Ranking nanobody variants against a bacterial DUF2442 protein

The target is a bacterial DUF2442 domain-containing protein: MFLRIQQADYIEDYQIRLVFNDGRVGVVDLAAELYGEVFEPLRDRDYFRAFTLDGHTLTWPHGADFAPEFLSELLDQEKLPGSASEGPETQTAPIR

The starting nanobody, numbered sequentially along its chain, is: EVQLVESGGGLVQAGGSLRLFCAASGFTVEDYTMAWLRQAPGKRREWVALIHRTGRPYYAKSVKDRFTISRDNAKNTVSLQMNSLKPEDTAIYFCAKHEETPGRAYFSWGQGTQVTVSS

Here is the predicted structure of the unmutated complex.
Amino acid sequence: MFLRIQQADYIEDYQIRLVFNDGRVGVVDLAAELYGEVFEPLRDRDYFRAFTLDGHTLTWPHGADFAPEFLSELLDQEKLPGSASEGPETQTAPIR
Amino acid sequence: EVQLVESGGGLVQAGGSLRLFCAASGFTVEDYTMAWLRQAPGKRREWVALIHRTGRPYYAKSVKDRFTISRDNAKNTVSLQMNSLKPEDTAIYFCAKHEETPGRAYFSWGQGTQVTVSS
Repeated sequence: MFLRIQQADYIEDYQIRLVFNDGRVGVVDLAAELYGEVFEPLRDRDYFRAFTLDGHTLTWPHGADFAPEFLSELLDQEKLPGSASEGPETQTAPIR
Repeated sequence: EVQLVESGGGLVQAGGSLRLFCAASGFTVEDYTMAWLRQAPGKRREWVALIHRTGRPYYAKSVKDRFTISRDNAKNTVSLQMNSLKPEDTAIYFCAKHEETPGRAYFSWGQGTQVTVSS
């Protein structure tokens, strides 16, 4: 496991600025990812902001987290012109 | 200097109640998200309850409807009312403050208070 998140800052709504250990920097918007049993509680923005960075990735009090590789892929999609904002594709973050 | 001091722990029989208190100094509890965490012997620290700066509470499924987090802004304290206690609630309970600094977000916690629930 090489990819890690070194810095995270809450911006607004469901957006977090990330700095990866490989030098990538960007803002991810997690709004489309907050579904299902593990991630639905994060739709409450006050609770969403209560994330922590535990040295690996974003983690929430009830145990939800996102894989750094998944977050990196979100940055790639958000930077591409004309990219679909989201699809019904199966994308799963690891559950701790 | 930021300090969190937990109190109110002790030995209680199953089915009983206990109220924990957290005295905060060096900051205003109303301005931060505050939480209770617990750590049972041989287990990882887990989240119990959280109160947002707006006063809205959140609970872990295992304690919902039995525990109530609240705060007293005038006394600068956070408390946890624990009802219908079970042996599995035995743990060291920590009061925690959600910290946000540039590039980091984390909980910092106090020394903790022991709660022991006998069967």

All structures and outcomes described here are computed predictions, and none has been measured in a laboratory.

What happens when the starting design, our first template, receives R56G/G103N? The variant is a poorer predicted binder. In the template, CDR2's Arg56 forms a salt bridge with target Asp44, while the backbone of CDR3's Gly103 hydrogen-bonds to target Ala8 and Asp9. Glycine cannot supply that bridge, and asparagine may crowd those bonds, so either substitution could be responsible.

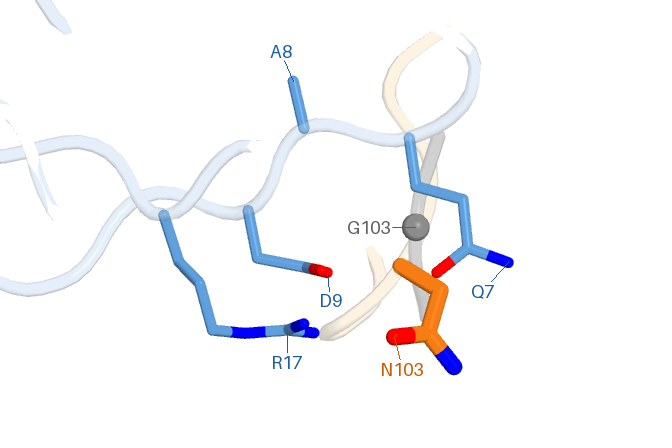
G103N beside target Gln7, Ala8 and Asp9, with the old side chain in gray, the new one in orange and target residues in blue. In every panel, a dashed line is a polar contact in that particular model; the text goes by what most predictions agree on, which may be fewer bonds.

How does R104D fare in CDR3? It ranks far worse. The binder's Arg104 only grazes target Ala8, Asp9 and Leu53, yet the variant cannot be placed reliably. One plausible reason is that the new negative charge is repelled by the target's Asp9.

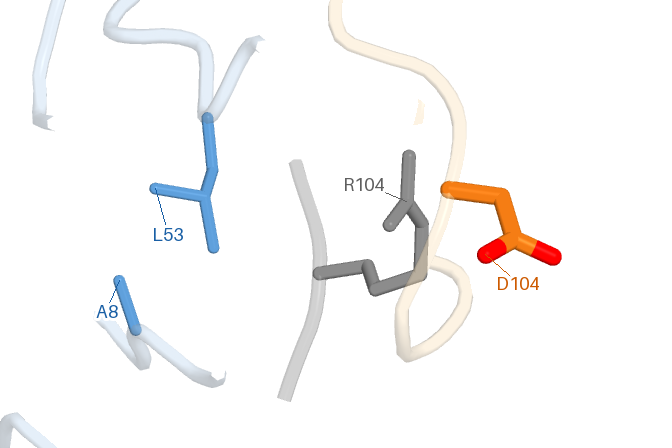
R104D with target Ala8 and Leu53.

What about two serines, Y32S/T54S? This pair outperforms in silico and becomes the template. Position 32, in CDR1, has no stable contact before or after. In CDR2, Thr54 only brushes target Asp46, whereas Ser54 hydrogen-bonds to it. That bond may help, but the round does not separate the two substitutions.

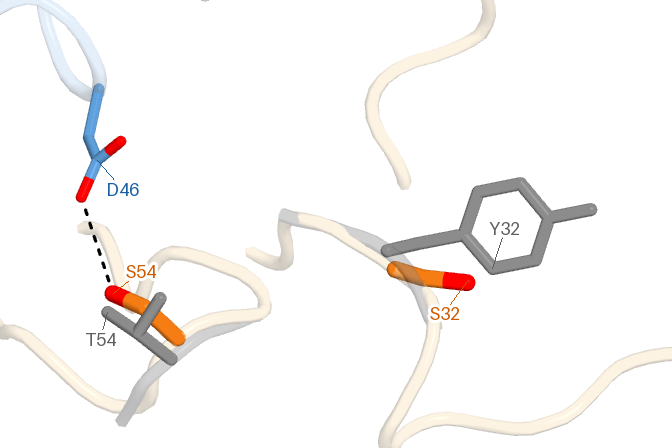
Y32S/T54S with target Asp46.

What does H98F/G103K/A105R do to CDR3? The result is predicted to bind far worse. The template's His98 rests against target Ala50 and hydrogen-bonds to the backbone of target Phe51. Its Ala105 touches that same phenylalanine and pairs backbones with target Leu53. Phenylalanine cannot make histidine's side-chain hydrogen bond, and two long, charged residues may not fit where Gly103 and Ala105 lie so close to the target.

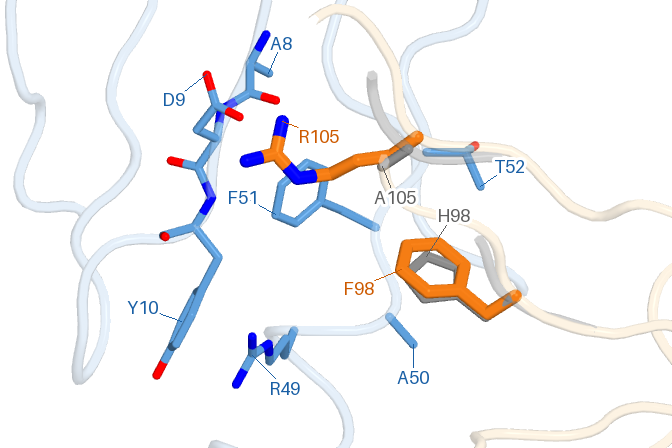
H98F and A105R near target Ala8 to Tyr10 and Arg49 to Thr52.

And G103N by itself? It is a far poorer predicted binder, which shows that this substitution alone is enough to undo the modelled complex. Gly103 reaches target Ala8 and Asp9 through its backbone. Having no side chain, glycine can approach closely and bend in ways other residues resist, and either property may matter here.

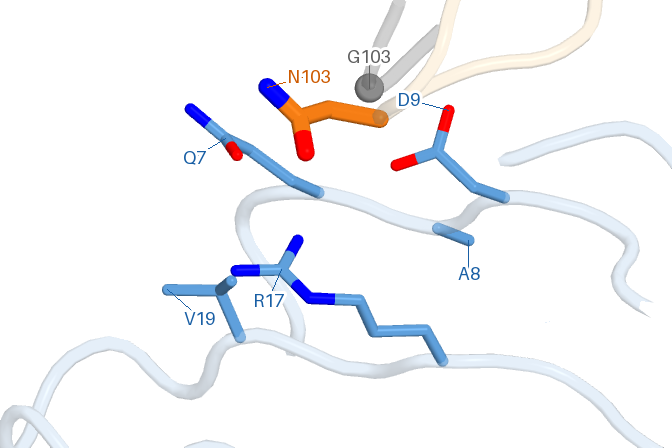
G103N among target Gln7, Ala8, Asp9, Arg17 and Val19.

Does R53S in CDR2 make a difference? It is predicted to be helpful and joins the template. Neither residue holds a steady contact in this comparison, so direct contacts do not explain the gain. In the starting design, however, the binder's Arg53 sits near target Arg49, so serine may relieve some repulsion between positive charges.

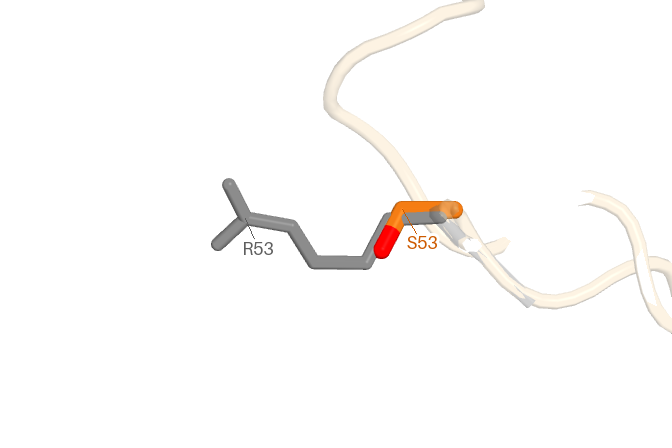
R53S, with no target residue near enough to be drawn.

What comes of H52L next door? The variant ranks better and is carried forward. His52 lies against target Asp46 alone, while Leu52 also reaches target Tyr47. Nearby, the binder's Leu50 gains contact with target Tyr47 and Pro61, although its Tyr58 stops packing against target Asp44. The two leucines may give the target's tyrosine ring a better nonpolar surface to rest on, or the benefit may come from losing the histidine.

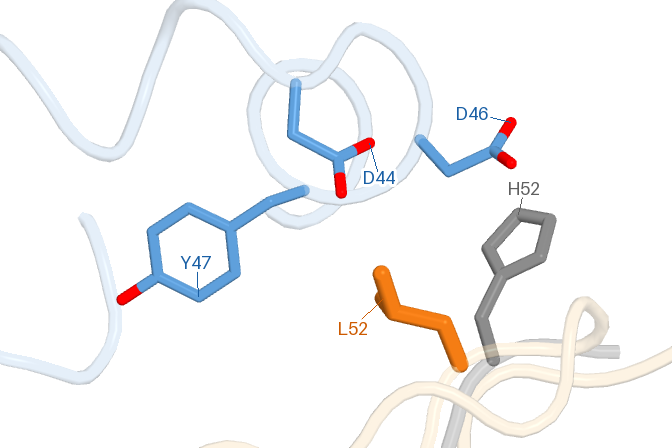
H52L facing target Asp44, Asp46 and Tyr47.

How does L52I/G103N compare? It underperforms badly in silico. Isoleucine branches closer to the backbone than leucine and could alter the fit against target Asp46 and Tyr47. But G103N is already predicted to be very harmful alone, so this round says little about isoleucine.

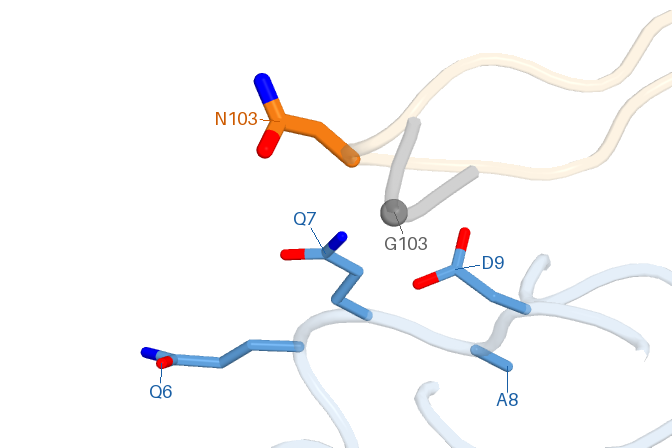
G103N alongside target Gln6 to Asp9.

What does R104D do in the current template? Again it ranks far worse. Here the backbone of Arg104 hydrogen-bonds to that of target Ala8. Aspartate has the same backbone atoms, which suggests that its side chain is the trouble, through either its charge or its effect on the loop's shape.

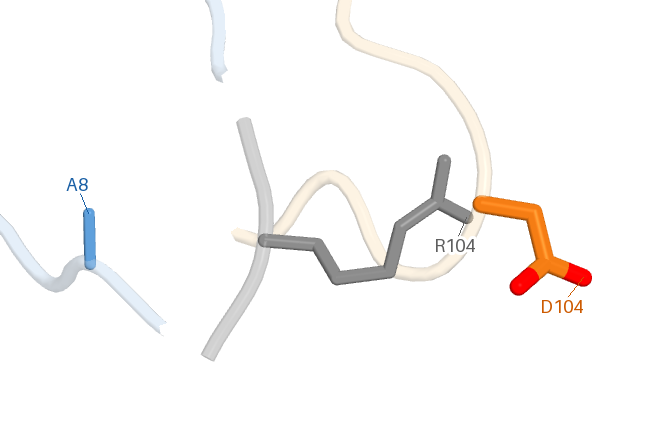
R104D next to target Ala8.

Where does L50R/R104L/A105Y land? It ranks far worse than the template, with no dependable predicted complex. Arginine puts a charge where Leu50 meets target Tyr47 and Pro61, and tyrosine puts a large ring where Ala105 meets target Phe51. Leucine at 104 could in principle keep the backbone bond to target Ala8, but the three effects cannot be told apart.

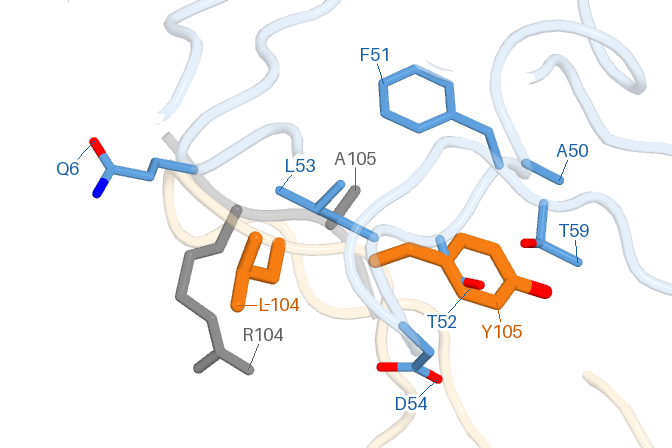
R104L and A105Y near target Gln6, Ala50 to Asp54, and Thr59.

What is the effect of H98I/G103K/F107L? Together they are predicted to be very harmful. Isoleucine lacks the polar atoms His98 uses to reach the backbone of target Phe51, and lysine replaces the sensitive glycine. Leucine removes the aromatic ring that CDR3's Phe107 sets against target Thr52 and Pro61. Any of these could contribute.

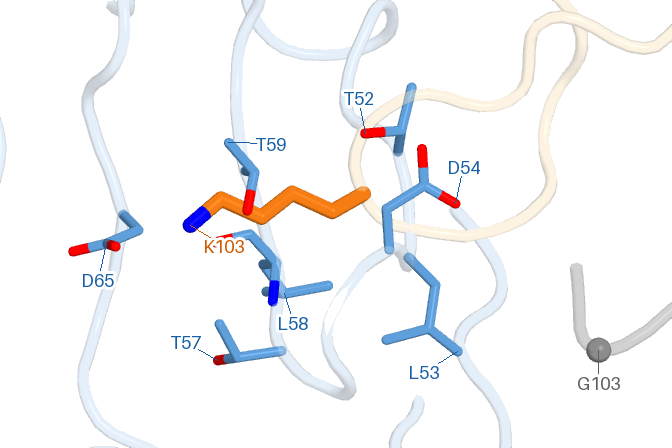
G103K with target Thr52 to Asp54, Thr57 to Thr59, and Asp65.

How about glutamine, with G103Q? It too is predicted to bind far worse. Its amide sits one carbon farther out than asparagine's, but no convincing complex emerges. The backbone bonds to target Ala8 and Asp9 seem to depend on glycine's size or flexibility.

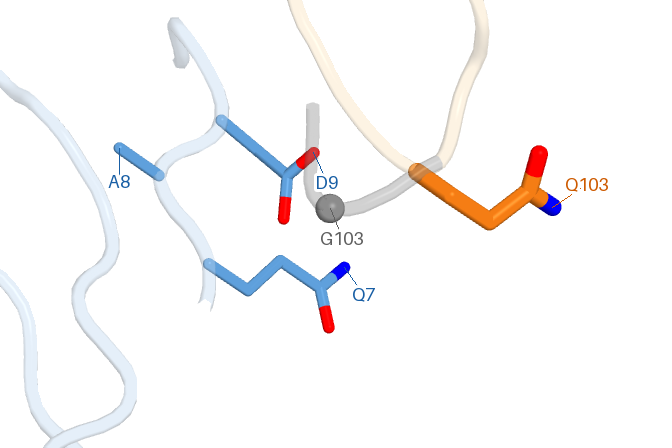
G103Q beside target Gln7, Ala8 and Asp9.

How does L52I/E100R/F107I turn out? The variant ranks far worse. In the template, CDR3's Glu100 lies against target Arg49 and forms a salt bridge with it, so arginine here would set two positive charges face to face. The isoleucines also reshape the surfaces that meet target Asp46 and Tyr47 from position 52, and target Thr52 and Pro61 from position 107. The charge reversal is a natural suspect, but this round does not isolate it.

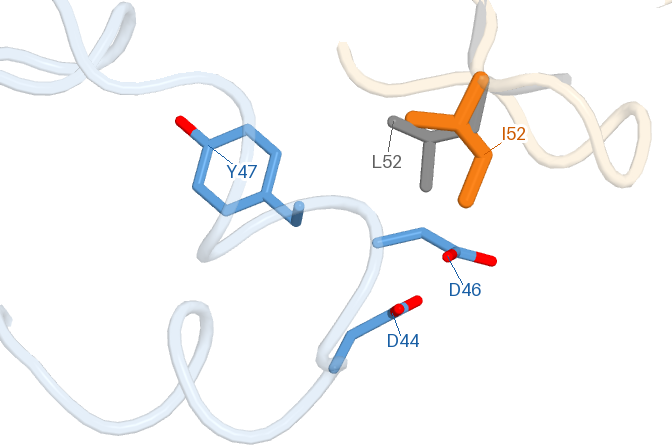
L52I with target Asp44, Asp46 and Tyr47.

What follows from E30S/S54T/R104T, one substitution in each CDR? This is a better predicted binder and the new template. Position 30 makes no lasting contact either way, and position 54, now back to threonine, only skims target Asp46 before and after. Thr104 keeps the backbone bond to target Ala8, so that bond does not require arginine. The binder's Phe107 loses its contact with target Thr52. These contacts do not account for the gain, and no single substitution can take the credit.

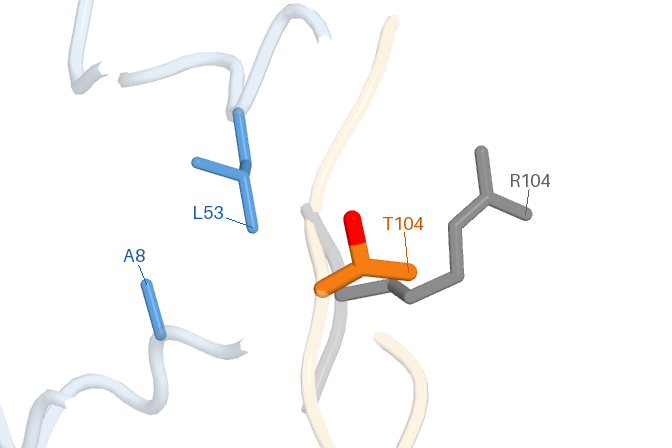
R104T beside target Ala8 and Leu53.

What does A105M do on its own? It is predicted to be very harmful. Ala105 sets just a methyl group against target Phe51 while its backbone bonds to that of target Leu53. Methionine is also nonpolar but much longer, and it may push the two backbones apart. Crowding would also fit the earlier variants carrying arginine or tyrosine here.

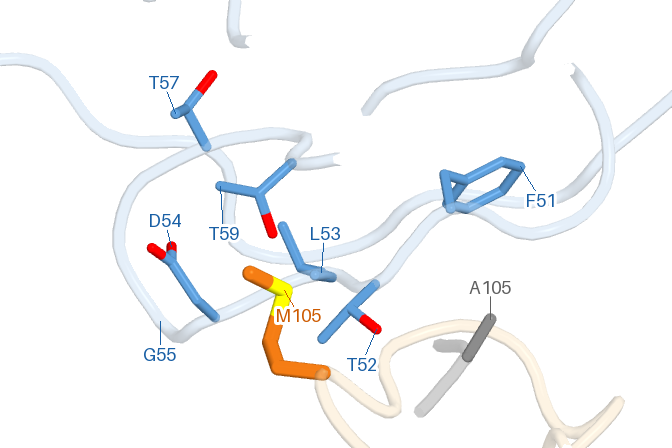
A105M near target Phe51 to Gly55, Thr57 and Thr59.

How does P57T fare in CDR2? It is predicted to be harmless, ranking about the same, and the template stays as it is. Neither proline nor threonine keeps in touch with the target, and the loop apparently does not need proline's rigidity at this spot.

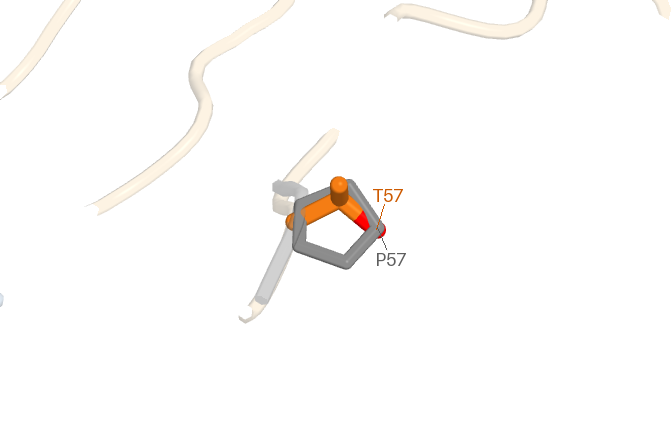
P57T, with no target residue close enough to appear.

And L52T? It ranks about level with the template, which keeps its leucine. Thr52 still rests on target Asp46 but no longer reaches target Tyr47. Meanwhile the binder's Thr54 gains a hydrogen bond to target Asp46, and its Tyr58 packs against target Asp44 again. These changes may offset one another, which suggests that leucine's contact with the tyrosine is not essential.

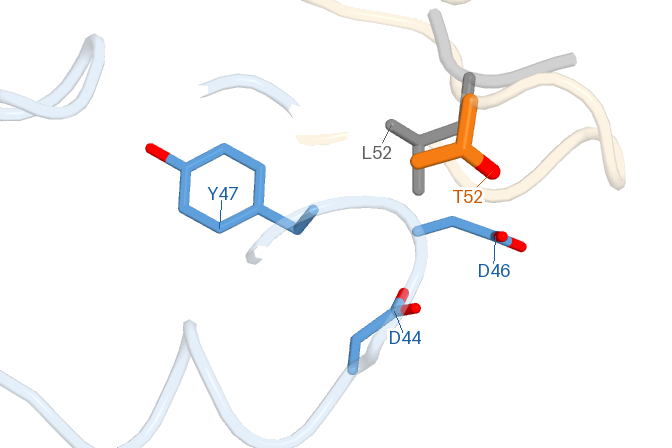
L52T facing target Asp44, Asp46 and Tyr47.

What happens with R56K/H98R/F107V? The variant underperforms by a wide margin in silico. Lysine keeps the positive charge that Arg56 offers target Asp44, though with a different reach and geometry. Arginine is much longer than the histidine that fits against target Ala50 and Phe51, and valine has less surface than phenylalanine to lay on target Pro61. The loss cannot be pinned on any one of them.

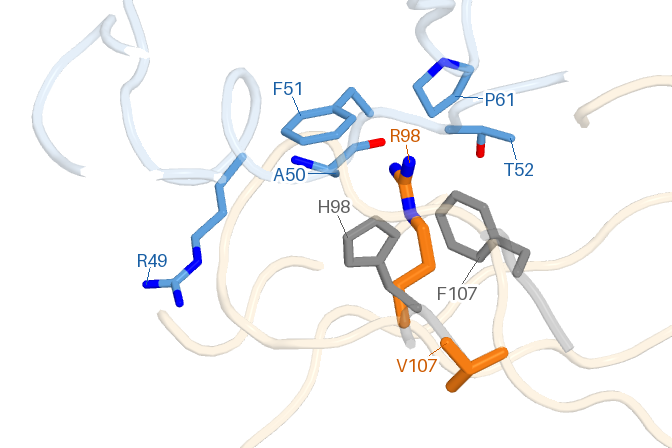
H98R and F107V near target Arg49 to Thr52 and Pro61.

The best design overall is the template left by the E30S/S54T/R104T round. It differs from the start by E30S/Y32S/H52L/R53S/R104T, ranks far better, and has a confidently predicted interface.

Its sequence is: EVQLVESGGGLVQAGGSLRLFCAASGFTVSDSTMAWLRQAPGKRREWVALILSTGRPYYAKSVKDRFTISRDNAKNTVSLQMNSLKPEDTAIYFCAKHEETPGTAYFSWGQGTQVTVSS

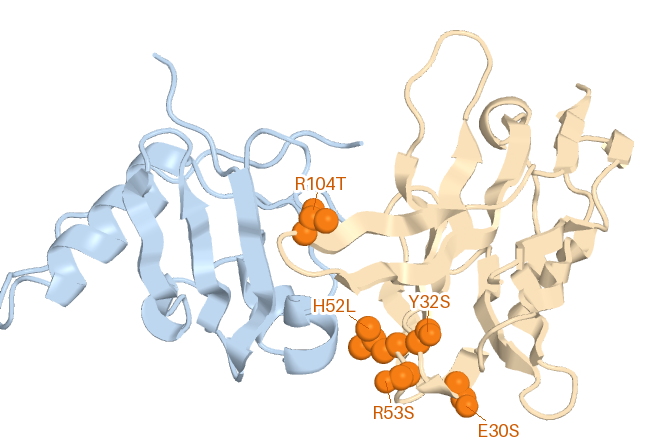
The whole final complex, with the target in pale blue, the binder in pale orange and the side chains that differ from the start as orange spheres.

Against this target, the predictions favor a CDR3 that can bring its backbone close to target Ala8, Asp9 and Leu53. That means glycine at binder position 103 and a residue as small as alanine at 105. Between them, position 104 accepts threonine or arginine. Single substitutions give the clearest advice on what to avoid: asparagine or glutamine at 103, aspartate at 104 and methionine at 105.

In CDR2, the predictions favor leucine over histidine at 52, facing target Asp46 and Tyr47, with threonine doing about as well as leucine. They also prefer a small, neutral serine to arginine at 53, while 57 takes proline or threonine. The serines at 30 and 32 in CDR1 belong to the best design, but their individual value is unknown.

The rest of the modelled interface matches charges and packs nonpolar surfaces. The binder's Arg56, Lys61 and Glu100 form salt bridges with target Asp44, Glu37 and Arg49, respectively. Its Tyr58 hydrogen-bonds to target Asp44, and its His98 to the backbone of target Phe51, while its Trp47, Leu50 and Phe107 together cover target Tyr47, Pro61 and His62. None of these positions is substituted alone, so the evidence is weaker, but the predictions favor keeping those charges, hydrogen bonds and large nonpolar side chains in place.